A minibinder against a putative phosphatase from Nocardia

The target is a putative phosphatase from Nocardia, or possibly one domain of it: MVDQARTALAQRLPGATRPAIVLDIDNTSLETQYHPGIIIPAIDPMLRLATWAKGQGAAIIFVTGRPELVNGYTQHNLTSVGYPVDGLYGSPLTTLSAGSTGLEQYKTGARIDIESDGYTIVANIGNSASDLAGGHAELTFKLPDYNGALS

The starting design is a helical minibinder of 87 residues: QKFDFDDLEDMIEKMQEKFRKRLEVLMKRAAKNPEDREEVEEAIYNMFKEMEDELREIMRENGGLDRIPIEAFIFKFYRFFERRLNR

Computed backbone of the complex, before any changes:
Amino acid sequence: MVDQARTALAQRLPGATRPAIVLDIDNTSLETQYHPGIIIPAIDPMLRLATWAKGQGAAIIFVTGRPELVNGYTQHNLTSVGYPVDGLYGSPLTTLSAGSTGLEQYKTGARIDIESDGYTIVANIGNSASDLAGGHAELTFKLPDYNGALS
Amino acid sequence: QKFDFDDLEDMIEKMQEKFRKRLEVLMKRAAKNPEDREEVEEAIYNMFKEMEDELREIMRENGGLDRIPIEAFIFKFYRFFERRLNR
Repeated sequence: MVDQARTALAQRLPGATRPAIVLDIDNTSLETQYHPGIIIPAIDPMLRLATWAKGQGAAIIFVTGRPELVNGYTQHNLTSVGYPVDGLYGSPLTTLSAGSTGLEQYKTGARIDIESDGYTIVANIGNSASDLAGGHAELTFKLPDYNGALS
Repeated sequence: QKFDFDDLEDMIEKMQEKFRKRLEVLMKRAAKNPEDREEVEEAIYNMFKEMEDELREIMRENGGLDRIPIEAFIFKFYRFFERRLNR
């Protein structure tokens, strides 16, 4: 899947106007499922993709179910393991009460907000269907639900 | 110096236990009384709203402490509830 994303982005990014890539965090960018520690390690294929895409002129923007009130910790973890972070959208804690539908609605609203800032979202990458539903991206790429299988 | 990180961790853990007990009561009520489902859903929403308000107050009152360890502990707290509600 990550190789397919790389191939598609290599074709799309030349000439793109203010391109952005939207990434989920837990079990997409970081190995959260199997690492209960404070600094959760990167998922290496995703780190390489994000770093390469940044070098091609794409903004790397994270949209996550993690609460916005811990955005400082979240950004610290992402930068500590090497991710470029051009934007970070955390969610209200109340999103937990609305389940996957609430997360889907929140993430769709975040992508609309990113577009309102003048970005073209060329790819949206996540490990669950709720990360990818709701549109507002040219391409979508779904990773497996347990990221340990990617290594 | 009255508040350090260990005192803050204890406060957050007590808050976690308080809200865990409320969540258990609400989930048991919904399981026993399907007619109460809408009221329980609203109560859970309000519980998380109260929880978020309390966490923000804790962070504000402890602004002299390094925010990253505080936020990391709050993330663990979030994961605890996420696992109980994530379906």

The site on the target includes a loop around G65, R66, P67, L69 and V70, a helix bearing G72, Y73 and H76, and a helical patch of L93, T94, L96 and S97. Another loop contributes P36, G37, I38 and I40.

The binder meets this surface with its second and third helices. The second lays F48 on the target's L93 patch and L55 against its L69. The third runs from I68, beside target H76, through E71, F75 and Y78 to L85, beside target L96. All structures and binding effects described here, however plausible, are computed rather than measured. Each mutant is made from and compared with the working design, the best sequence so far.

The first mutant is K49→Y + I68→H + Y78→H. Binder K49 only grazes target T94, I68 rests on G72 and H76, and Y78 hydrogen-bonds to the backbone of G65 while lying against R66, P67 and L96. Predicted affinity decreases sharply, and no reliable bound structure emerges. Histidine is more polar than isoleucine and shorter than tyrosine, so either replacement could weaken the fit.

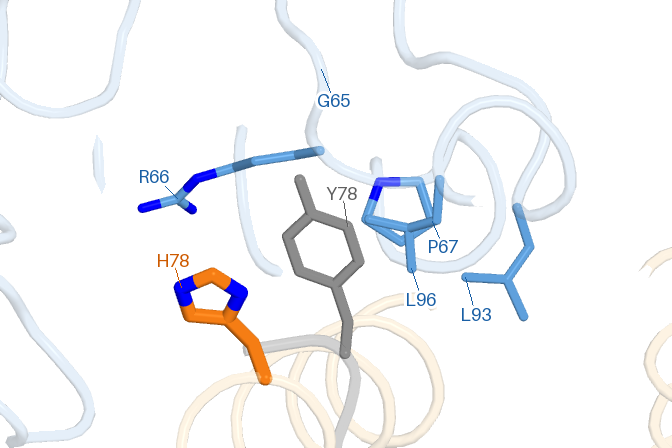
Y78→H is overlaid on the earlier pose near target G65, R66, P67, L93 and L96, with the old side chain gray, the new one orange and target residues blue. Only one of the repeated predictions is pictured each time, with dashes for its possible hydrogen bonds; only those that persist from model to model count as bonds in the text.

In Y45→F + E71→L + F81→R, the original Y45 touches target T94 and F81 brushes L96. Binder E71 lies against target V70 and G72 and hydrogen-bonds to the backbone of G72 and Y73. The combination is computed to be strongly unfavorable, with no dependable placement of the binder. Leucine cannot make the glutamate's hydrogen bonds, a plausible cost, although the other changes may contribute.

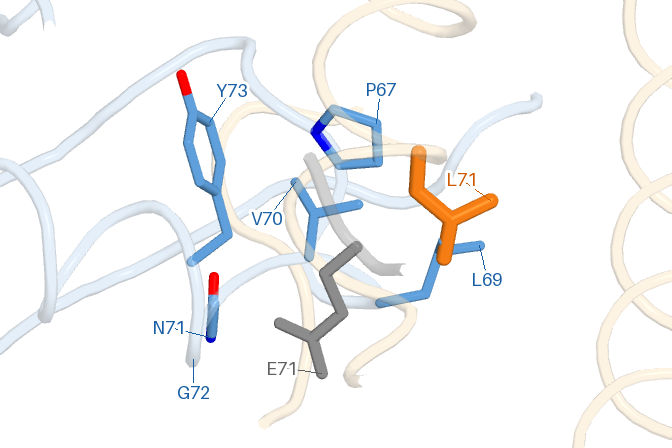
E71→L is overlaid on the earlier pose beside target V70, N71, G72 and Y73.

The mutant F48→S + K76→W + Y78→V alters the phenylalanine covering target L93, T94, L96 and S97, a lysine at the fringe of P36 and I38, and the tyrosine bonded to G65. A large decrease in predicted affinity follows. Binder W76 reaches target P36 and I40 and bonds to the G37 backbone, but S48 scarcely meets its patch and M51 leaves L93. V78 touches target P67 and L93 without the hydrogen bond. The new loop contacts probably cannot repay the loss of both aromatic rings.

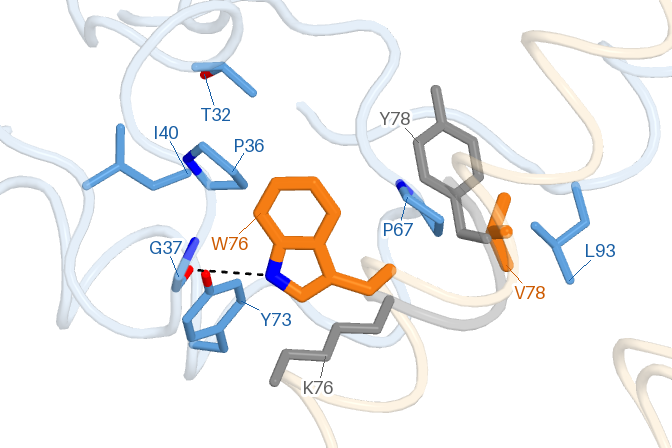
Y78→V and K76→W are shown with target P36, G37, I40, P67 and L93.

Next comes M51→A + F75→W, where the methionine touches target L93 and the phenylalanine lies against R66 and Y73. Predicted affinity is essentially unchanged, and the changes are not kept. Binder A51 nearly loses L93, while W75 retains the old partners and adds target T32, and I68 gains Y73. A gain may offset a loss, or both changes may matter little.

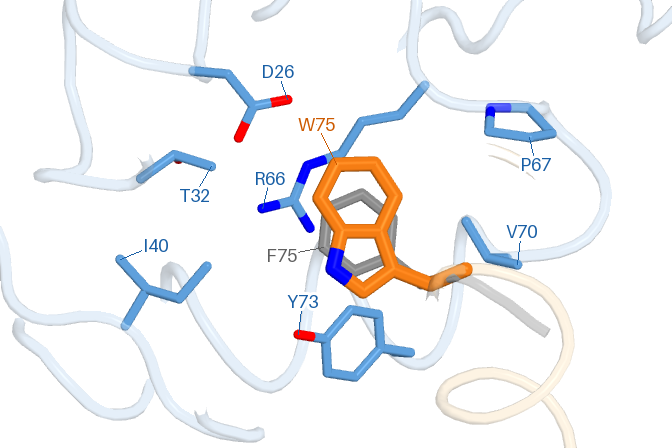
F75→W is shown among target T32, I40, R66, V70 and Y73.

In Y45→L + E52→L + R79→N, the tyrosine starts on target T94 and the arginine at the edge of T32. Binder E52 touches target L69 and L93, close to the like charge of E68. This set is computed to be highly unfavorable. The binder shifts, L45 only skims target L93, and neither L52 nor N79 holds a lasting contact. Any relief of charge repulsion seems outweighed by lost packing, including that of binder F48 on T94 and Y78 on R66.

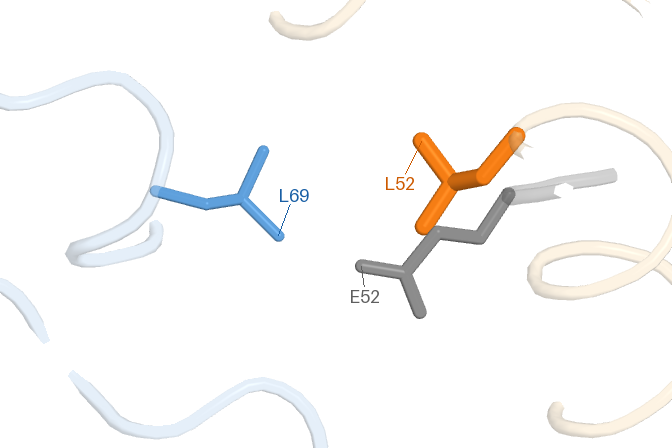
E52→L is shown near target L69, with the old binder overlaid on the new pose.

The mutant Y45→L + E52→L + F75→L again replaces the partners of target T94, L69 and L93, now together with the ring against R66 and Y73. Predicted affinity falls steeply. No trustworthy structure is available to explain it, though the shared changes cast suspicion on the leucines at 45 and 52.

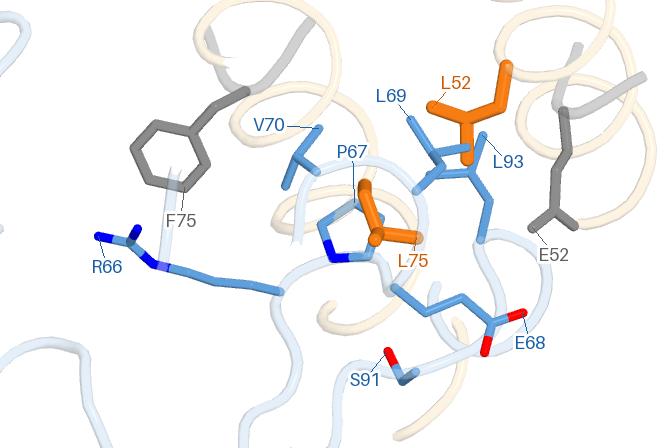
F75→L and E52→L are overlaid on the earlier pose near target R66, E68, L69, V70 and L93.

With F48→K + Y78→W + F81→K, the changes fall on the ring covering the target's L93 patch, the tyrosine at G65 and a marginal neighbor of L96. The result is computed to be very unfavorable, and the binding geometry is uncertain. Placing a charged lysine against the target's leucines is a likely penalty, but its effect is not isolated.

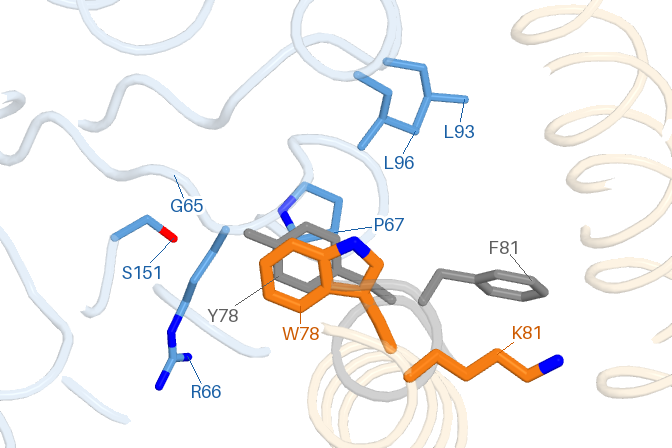
Y78→W and F81→K are shown with target G65, R66, P67, L93 and L96.

The combination F48→M + E71→M + I74→W involves the same phenylalanine, the glutamate bonded to target G72 and Y73, and an isoleucine resting on V70. Predicted affinity decreases greatly, and the complex cannot be modelled with confidence. Methionine, like leucine, lacks the carboxylate suited to backbone amides near the start of a helix. Tryptophan may also crowd target V70.

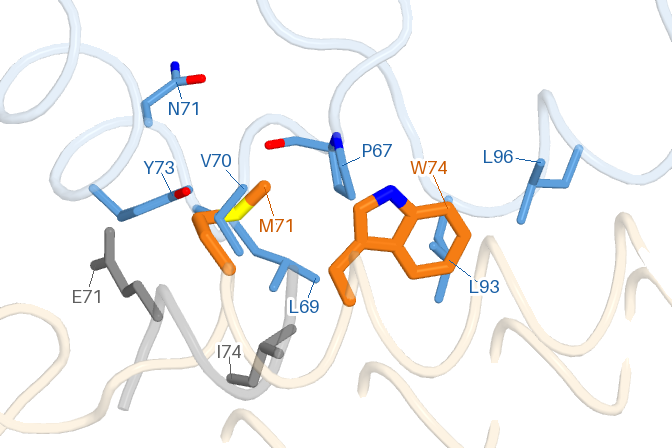
E71→M and I74→W are overlaid on the earlier pose near target L69, V70, N71 and Y73.

In Y45→F + E52→K + F75→L, the outgoing residues touch target T94, the L69 and L93 pair, and the R66 and Y73 pair, respectively. The mutant is computed to be strongly unfavorable. In a shifted pose, F45 meets target L93, K52 touches L69 without a salt bridge to E68, and L75 contacts R66, P67 and Y73. Binder R79 pairs with target D26, but Y78 loses its bond to G65 and F48 leaves T94. The displacement may cost more than the new contacts return.

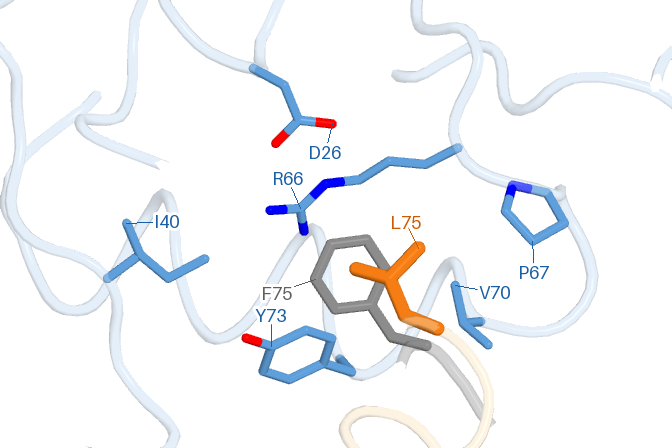
F75→L is shown with target D26, R66, P67, V70 and Y73.

The pair E42→Q + F48→L changes a glutamate with no stable target contact and the ring on target L93, T94, L96 and S97. Predicted affinity increases, and this becomes the working design. Binder L48 keeps all those partners, Y78 gains target L93, and Q42 stays clear of the interface. Leucine may preserve the nonpolar cover while letting its neighbors settle closer, although removing the charge at 42 could also help.

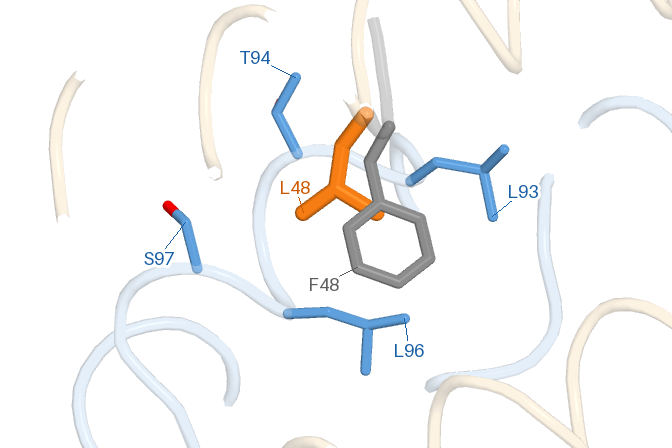
F48→L is shown against target L93, T94, L96 and S97.

On this background, A72→Y + Y78→W replaces an alanine touching target Y73 and the tyrosine that bonds to G65 and contacts R66, P67, L93 and L96. Predicted affinity drops markedly. Binder Y72 extends to target G37 and I38, but W78 loses both the G65 bond and R66. The second helix also gives up contacts with target S97 and T94 and a hydrogen bond from E52 to the L93 backbone, suggesting that the larger rings disturb its seating.

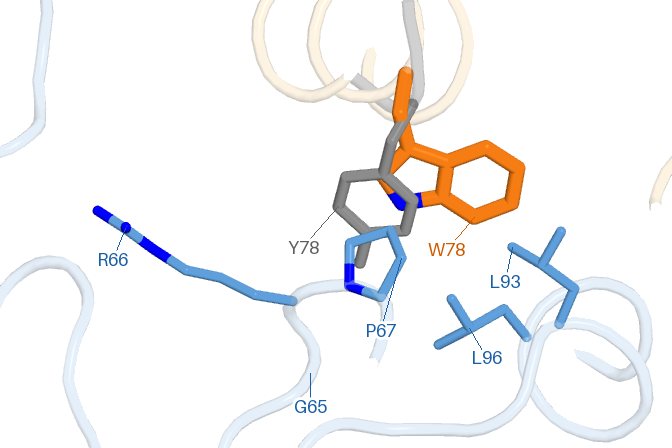
Y78→W is shown with target G65, R66, P67, L93 and L96.

The mutant F75→N + Y78→W changes both rings that lie against target R66, the first of which also touches Y73. It is computed to be very unfavorable and yields no credible bound arrangement. A small polar asparagine is probably a poor substitute for phenylalanine here, though the tryptophan may share responsibility.

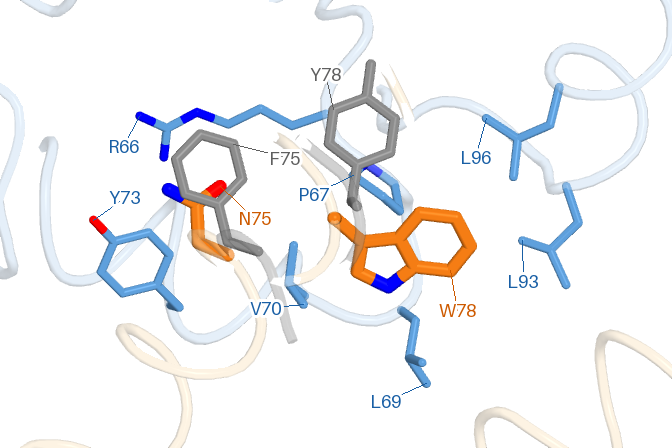
Y78→W and F75→N are shown near target R66, P67, V70 and Y73.

In Y78→W + E82→L, the tyrosine at target G65 is changed along with a glutamate resting on L96. The decrease in predicted affinity is large. Binder W78 lies against target G65, R66, P67 and L96 without the hydrogen bond, and L82 finds no stable partner. Although R79 gains a bond to the target's T32 backbone, E52 loses its bond to L93 and R56 its salt bridge to E68. These polar losses may account for the decline.

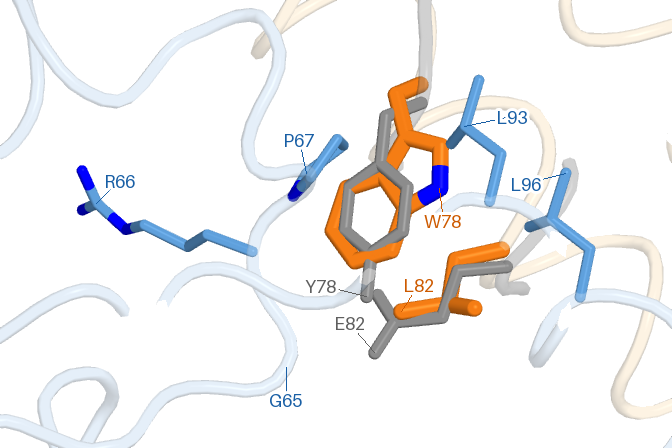
Y78→W and E82→L are shown with target G65, R66, P67, L93 and L96.

The set A72→I + Y78→R + F81→Q alters the alanine on target Y73, the tyrosine on the G65 loop and the phenylalanine near L96. It is computed to be highly unfavorable, leaving the binder's position unresolved. A flexible, charged arginine may be unable to reproduce the ring's fit against target proline and leucines.

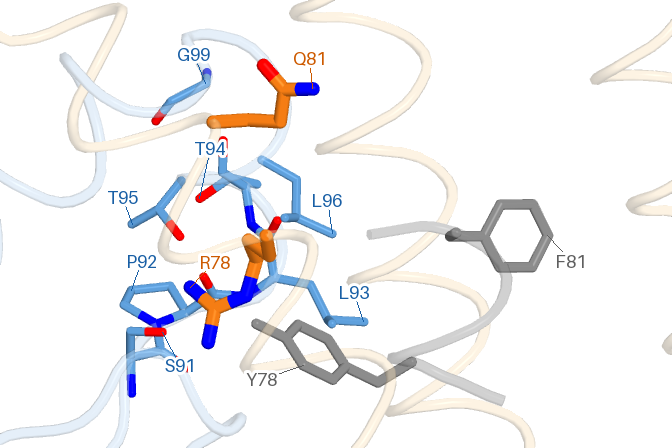
Y78→R and F81→Q are overlaid on the earlier pose near target P92, L93, T94 and L96.

With Y78→N + R79→Q, the same tyrosine changes alongside an arginine that just reaches target T32. Predicted affinity decreases substantially, and no reliable contacts can be assigned. Since R79 contributes little contact, loss of the large ring at 78 is the likelier cause.

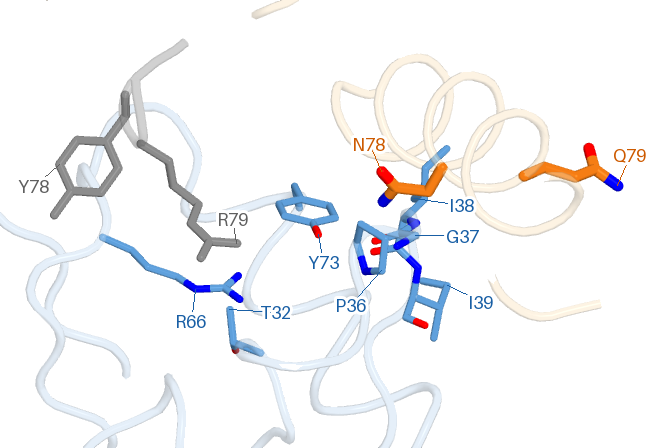
Y78→N and R79→Q are overlaid on the earlier pose near target T32, P36, I38, R66 and Y73.

The mutant E41→R + A72→Y + Y78→W changes a glutamate that skims target S97 and A98, the alanine on Y73 and the tyrosine bonded to G65. It is computed to be favorable, and all three changes enter the working design. Binder Y72 contacts target G37, I38 and Y73, W78 lies against G65, R66, P67 and L93, and F75 gains I40, although E52 loses its bond to L93. Only E41→R separates this mutant from the earlier A72→Y + Y78→W, so it makes the difference in this setting. Yet R41 merely brushes target S97, and its contacts do not explain the reversal.

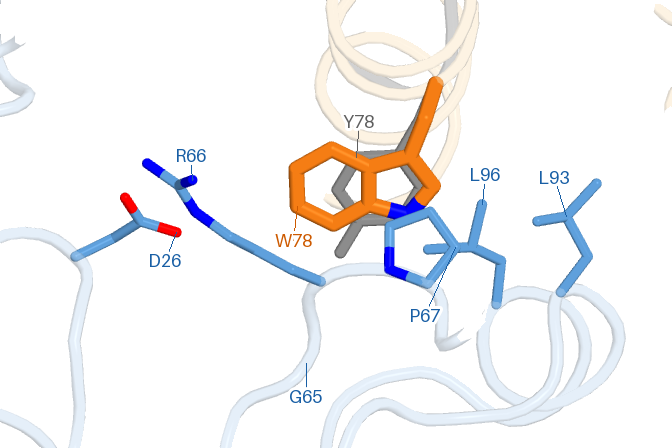
Y78→W is shown among target D26, G65, R66, P67, L93 and L96.

In F19→Y + E82→L, the phenylalanine sits in the binder's first helix without a lasting target contact, and the glutamate touches target L96. Predicted affinity decreases, so the pair is not kept. Binder L82 still meets L96, and W78 now does too, leaving the decline unexplained by contacts. Both mutants containing E82→L fare poorly, which hints that this position prefers a polar side chain.

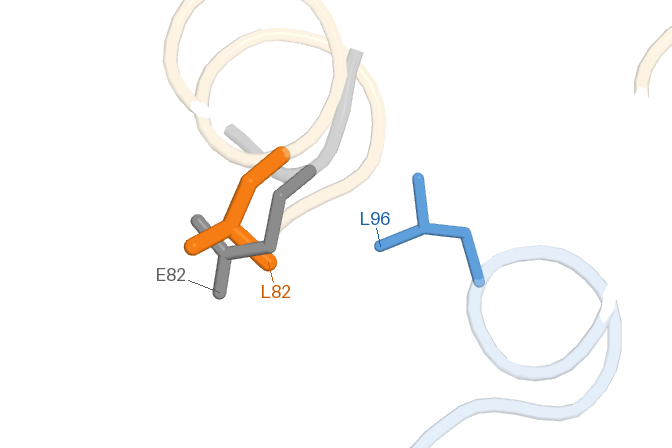
E82→L is shown beside target L96.

The best design overall carries E41→R + E42→Q + F48→L + A72→Y + Y78→W, with a confidently modelled interface and higher predicted affinity than the start: QKFDFDDLEDMIEKMQEKFRKRLEVLMKRAAKNPEDREEVRQAIYNMLKEMEDELREIMRENGGLDRIPIEYFIFKFWRFFERRLNR

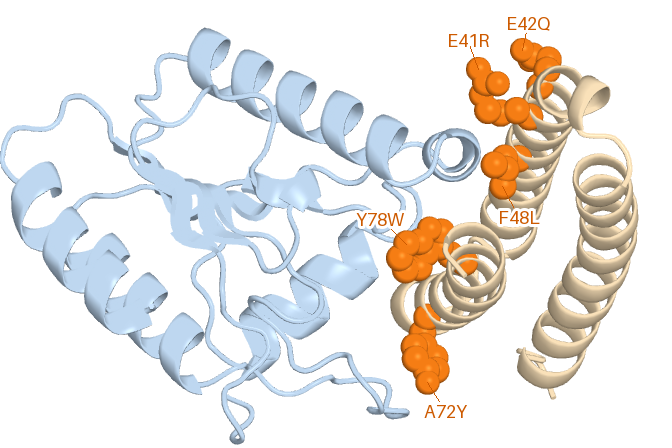
The final complex is shown with the target pale blue, the binder pale orange and the side chains that differ from the start as orange spheres.

For this target, the predictions favor broad nonpolar contact supported by hydrogen bonds to the backbone. On the binder's second helix, leucine at 48 covers target L93, T94, L96 and S97, flanked by Y45 and E52. On the third, glutamate at 71 bonds to the target's G72 and Y73 backbone, an aromatic ring at 75 lies against R66 and Y73, and another at 78 covers the G65 to P67 loop. Tyrosine serves at 78, whereas tryptophan is favored only in the company of R41 and Y72, the latter reaching target G37 and I38.

The predictions disfavor mutants with small polar or charged residues at binder position 48, smaller or nonaromatic residues at 75 and 78, or hydrophobic replacements for the glutamates at 52, 71 and 82. Because these changes come in combinations, each preference is an inference, and an added contact is best judged by whether both helices stay seated on the target.